Designing a nanobody against a bacterial phosphoribosylglycinamide formyltransferase

A phenylalanine on a helix, surrounded by charged side chains, was the landmark of this site on bacterial phosphoribosylglycinamide formyltransferase, an enzyme of purine synthesis. Nearby lay a glycine-rich loop and further helices. The binder was a 124-residue nanobody.

Target: MSKKIRLAVFVSGGGTNLQTIIDACAANEINAEVAFVLSSRKKAFAIERAKKAGINYAVYSPKKYNSSQEFSEAIMAELQKHNIDLVVLAGFMSILSPDFIKKYANRIMNTHPSLLPSFGGKGCYGIRVHQRVLEYGVKCTGATIMFINENVDTGPIILQEAIPVLNDDSAESLQQRVLKLEHNLYKKAIGLFADNRLKIEGRVVKILPKNEGDCNND

Starting nanobody: QVQLQESGGGLVQAGGSLRLSCAASEHTSSIIAMGWFRQAPGKEREFVAAIELLFSFTYYADSVKGRFTISRDNAKRTQYLQMSSLKPEDTAVYYCAAATSDSNPSEPENMRYWGQGTQVTVSS

Every structure and every mutational effect here was computed rather than measured. Residues are numbered sequentially along each chain, not by an antibody scheme. All mutations were in the nanobody, and each design was built on and compared with the best one so far, called the template.

1. Applied to the starting nanobody, Glu52Asp and Tyr59Met were predicted to benefit binding. In CDR2, the shorter Asp52 kept the salt bridge to the target's Arg49, but lay against Phe45 instead of Thr16 and Arg49. Met59 covered the target's Phe45 and Glu48, as the tyrosine had. In CDR3, Asn104 gained a hydrogen bond to the target's Ser12 backbone. A shorter acid may have let the loops settle better, though neither mutation was tested alone. This became the template.

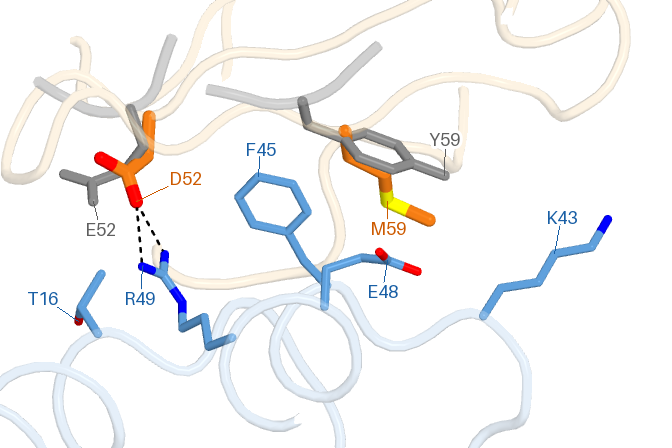
Glu52Asp and Tyr59Met beside the target's Thr16, Phe45, Glu48 and Arg49, with old side chains gray, new ones orange and target residues blue. Each close-up shows one of several predicted models, with close polar atoms joined by dashes; the text follows the consensus of the predictions, so the two can differ.

2. What Phe55Lys and Arg112Lys did to predicted binding was weaken it sharply. Phe55 in CDR2 had rested on the target's Thr16 and Gln19, whereas lysine left Thr16, kept Gln19 and formed a salt bridge with Asp23. Lys112 in CDR3 preserved the arginine's bridge to the target's Glu172. The nanobody's Asp102 also lost its backbone hydrogen bond with the target's Gly14. The new charge pair probably could not repay the lost packing and backbone bond.

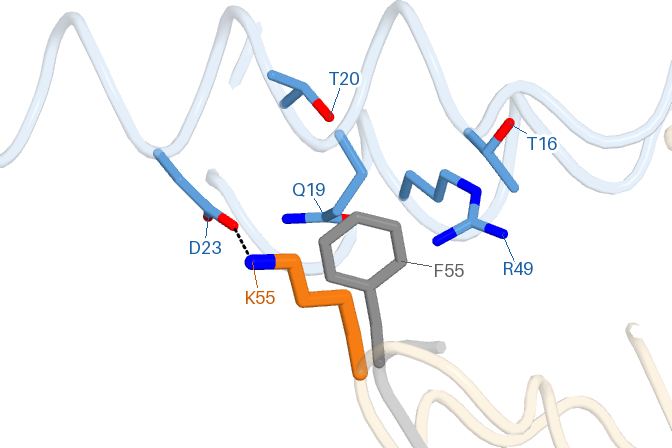
Phe55Lys with the target's Thr16, Gln19, Thr20 and Asp23.

3. The design with Asn104Asp and Ser106Glu, both in CDR3, behaved in the model as a badly compromised binder. Asn104 had hydrogen-bonded to the target's backbone at Ser12 and Phase-neighbouring Phe45 while touching Gly13 and Ala44. Aspartate gained a salt bridge with Arg41 but lost Ser12 and Gly13. Glu106 leaned on the target's Lys43, which serine had only grazed. Acids might seem suited to this basic patch, but aspartate lacks asparagine's side-chain hydrogen bond donor, which may have mattered more.

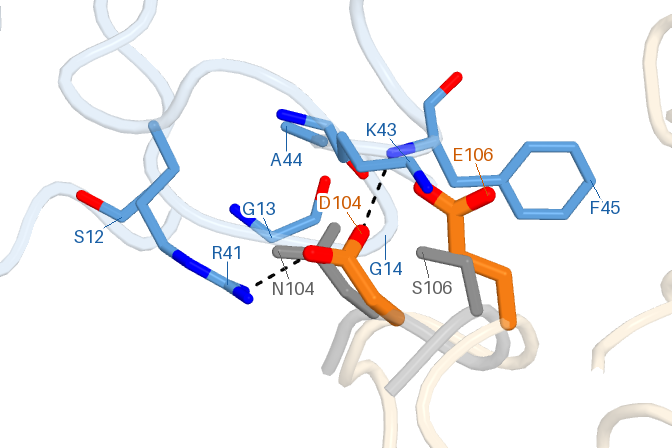
Asn104Asp and Ser106Glu with the target's Ser12, Gly13, Arg41, Lys43, Ala44 and Phe45.

4. With Asp52Tyr and Phe57Asp, computed affinity fell far below the template's. The model could not place this nanobody reliably, so only the old contacts offered clues. Tyrosine removed the charge paired with the target's Arg49. Phe57 in CDR2 had spanned the target's Phe45, Glu48, Arg49 and Lys52, and a small acid would probably cover that surface poorly while risking repulsion from Glu48.

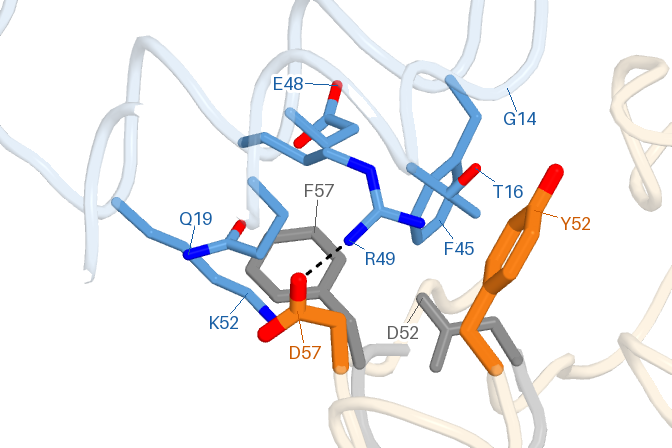
Asp52Tyr and Phe57Asp with the target's Phe45, Glu48, Arg49 and Lys52.

5. For Asp52Trp with Pro105Val, the predicted verdict was strongly destabilizing for binding. No trustworthy arrangement of the complex emerged. In the template, both Asp52 and CDR3's Pro105 touched the target's Phe45. Tryptophan put a large neutral ring in place of Arg49's partner, and valine gave up proline's restraint on the loop. Either could have been responsible.

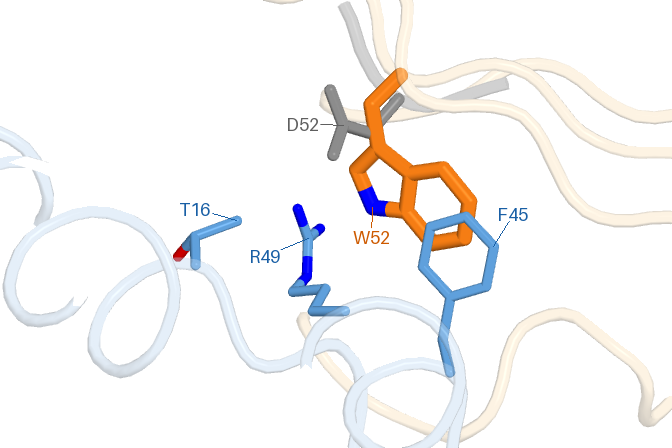
Asp52Trp, laid onto the template's pose, with the target's Thr16, Phe45 and Arg49.

6. Asp52Pro and Phe55Gln were predicted to be highly detrimental to binding. The docking was too uncertain to read new contacts from. Proline could not pair with the target's Arg49 and may have distorted CDR2. Glutamine, like lysine earlier, replaced the ring lying over the target's Thr16 and Gln19 with a polar group, consistent with a preference for a hydrophobic residue there.

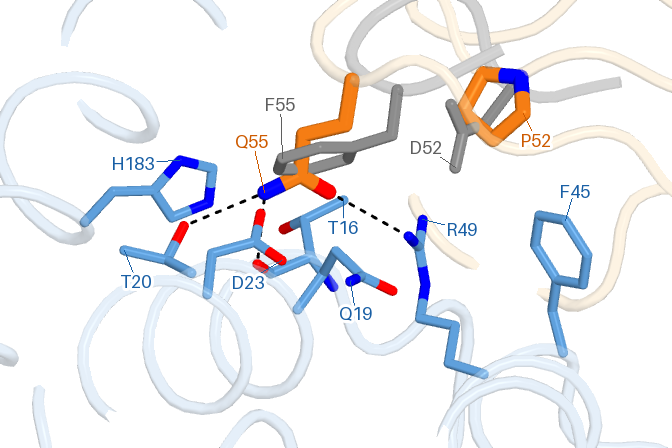
Asp52Pro and Phe55Gln with the target's Thr16, Gln19, Thr20, Phe45 and Arg49.

7. Ile32Met and Asp102Tyr greatly weakened the modelled binding. The complex had no well-defined geometry. Ile32 in CDR1 had simply leaned on the target's Gln176. Asp102 in CDR3 had done much more, nestling against the glycine-rich loop and hydrogen-bonding to the backbone of Gly14, Gly15 and Thr16, as well as to the Thr16 side chain. A carboxylate suits backbone NH groups at the start of a helix, so tyrosine was the likelier culprit.

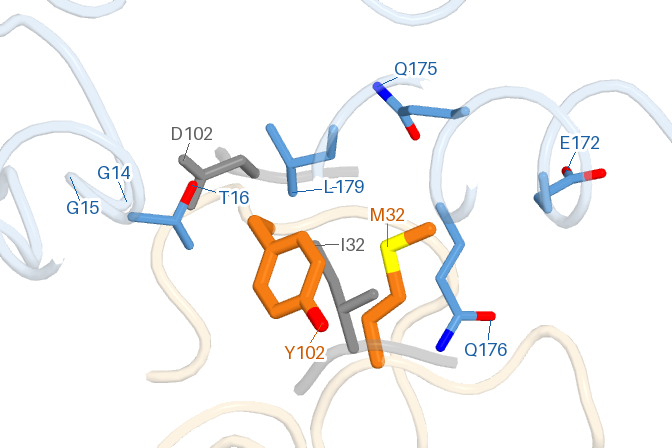
Ile32Met and Asp102Tyr with the target's Gly14, Gly15, Thr16 and Gln176.

8. The design carrying Ala50Gly and Leu54Asp, both in CDR2, was predicted to be a much poorer binder. Its position on the target was unresolved. Ala50 had only brushed the target's Phe45, while Leu54 had sat against Thr16. Aspartate put a charge where a hydrophobic contact had been, and glycine may have loosened the base of the loop.

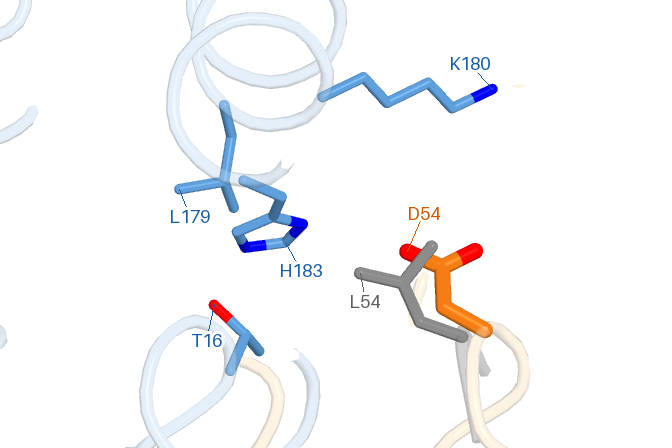
Leu54Asp with the target's Thr16, Leu179, Lys180 and His183.

9. In silico, Ser30Gln with Ala50Tyr lowered affinity steeply relative to the template. In CDR1, Ser30 had touched the target's Glu172, and glutamine reached Ser173 and Gln176 too. Tyr50 made fuller contact with the target's Phe45. Elsewhere, Asp102 added packing against the target's Gly15, but Leu54 came off Thr16, and Asn104 traded its bond to the Ser12 backbone for one to the Lys43 backbone. The added bulk seemed to have nudged the nanobody out of a better fit.

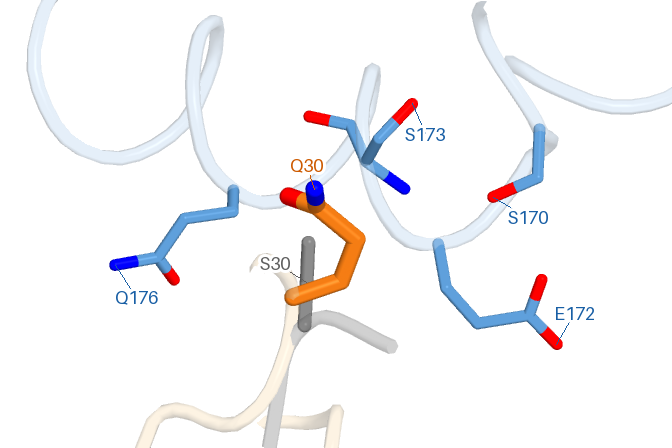
Ser30Gln with the target's Ser170, Glu172, Ser173 and Gln176.

10. The computed verdict on Asp52Phe with Met59Trp was a severe destabilization of the complex. The model settled on no dependable binding mode. Both original side chains had touched the target's Phe45, but putting rings there sacrificed the Arg49 salt bridge and may have crowded the area. The starting design had accommodated tyrosine at 59, so aromatic character there was unlikely to be the whole problem.

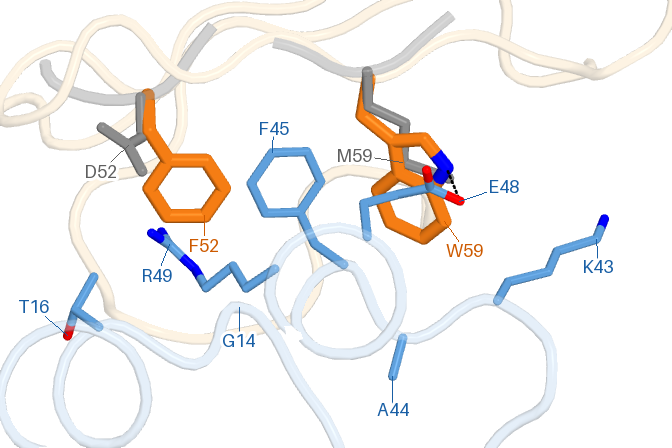
Asp52Phe and Met59Trp with the target's Phe45, Glu48 and Arg49.

11. Applied to the template, Phe57Arg and Asp102His were expected to harm binding greatly. The resulting placement was too doubtful to interpret. Arginine brought positive charge to a position bordered by the target's Arg49 and Lys52, albeit with Glu48 nearby. Histidine was bulkier than aspartate and probably could not reproduce its hydrogen bonds along the target's Gly14 to Thr16.

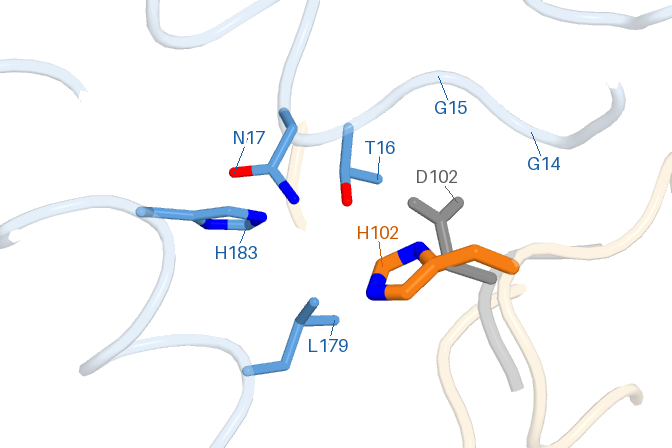
Asp102His, laid onto the template's pose, with the target's Gly14, Gly15, Thr16 and Asn17.

12. The effect of Asp52Ser and Glu107Asp on predicted binding was to weaken it drastically. No convincing complex was obtained. Serine was small enough that crowding was an unlikely explanation, but it had no charge for the target's Arg49. Glu107 in CDR3 had formed a salt bridge with the target's Arg41, which the shorter aspartate may have struggled to reach.

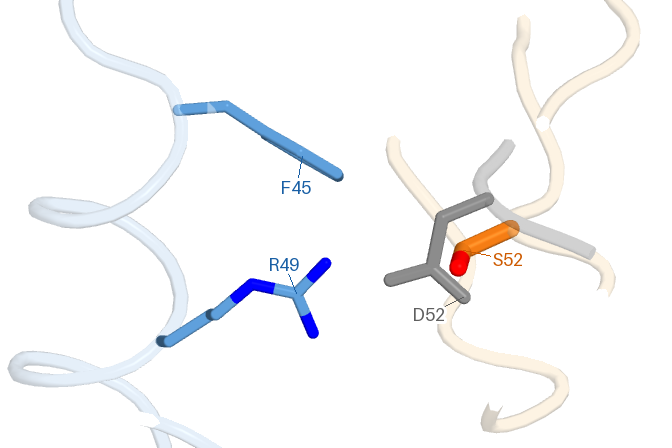
Asp52Ser with the target's Phe45 and Arg49.

13. With Asp52Asn and Asp102Asn, the nanobody behaved as a far weaker binder in the calculation. Its orientation on the target could not be pinned down. Both mutations nearly preserved shape while removing a negative charge, one facing the target's Arg49 and the other its glycine-rich loop. This suggested that at least one of the two carboxylates was needed, without showing which.

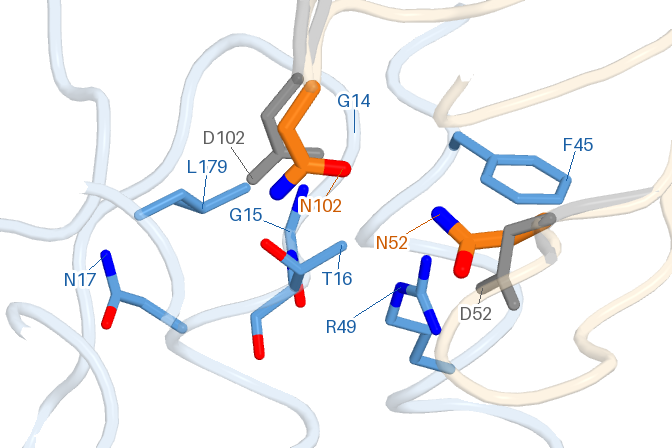
Asp52Asn and Asp102Asn, laid onto the template's pose, with the target's Gly14, Gly15, Thr16, Phe45 and Arg49.

14. In silico, Ser30Gly with Leu54Ile improved affinity over the template. Gly30 gave up serine's contact with the target's Glu172, but its backbone hydrogen-bonded to Gln176, as did that of the neighboring Ile31. Ile54 kept leucine's contact with the target's Thr16. Glycine's flexibility may have let CDR1 turn its backbone toward the helix, though isoleucine's share was not separated out. Both mutations were kept.

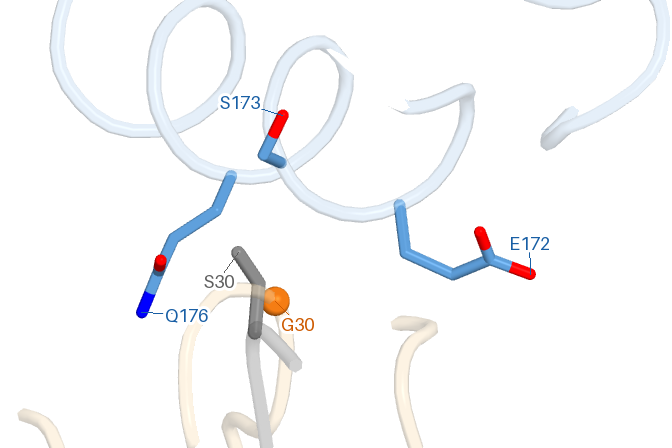
Ser30Gly with the target's Glu172, Ser173 and Gln176.

That design was the best overall, carrying Ser30Gly, Glu52Asp, Leu54Ile and Tyr59Met. It was predicted to bind far better than the starting nanobody, and its interface was modelled with confidence.

Final nanobody: QVQLQESGGGLVQAGGSLRLSCAASEHTSGIIAMGWFRQAPGKEREFVAAIDLIFSFTMYADSVKGRFTISRDNAKRTQYLQMSSLKPEDTAVYYCAAATSDSNPSEPENMRYWGQGTQVTVSS

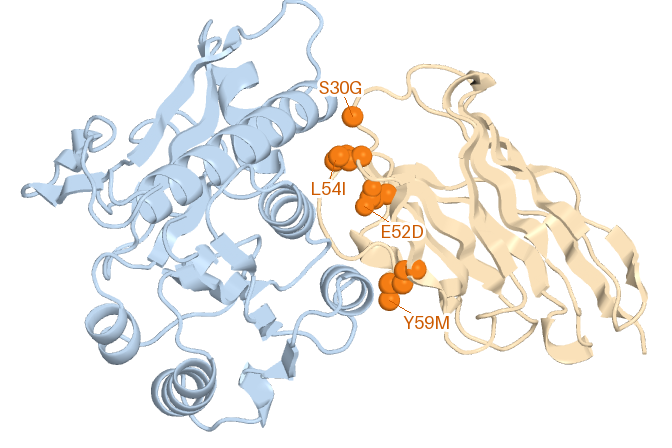
The whole final complex, with the target pale blue, the nanobody pale orange and the side chains that differ from the start as orange spheres.

For this target, the predictions favored two acidic anchors on the nanobody: Asp52 for the target's Arg49, and Asp102 for its Gly14 to Thr16 stretch. Every design that removed either charge fared far worse, although each also carried a second mutation. Around these anchors, the favored design had hydrophobic side chains, with Ile54 and Phe55 over the target's Thr16, and Phe57, Met59 and Pro105 around its Phe45.

At the edges, the predictions favored a neutral Asn104 bonded to the target's backbone, and a glycine at 30, with the CDR1 backbone meeting the target's Gln176. The nanobody's Glu107 and Arg112 supplied salt bridges to the target's Arg41 and Glu172. They argued against charged or polar replacements at nanobody positions 54, 55 and 57, bulky rings at 50, 52 and 102, and new salt bridges gained at the expense of existing backbone hydrogen bonds.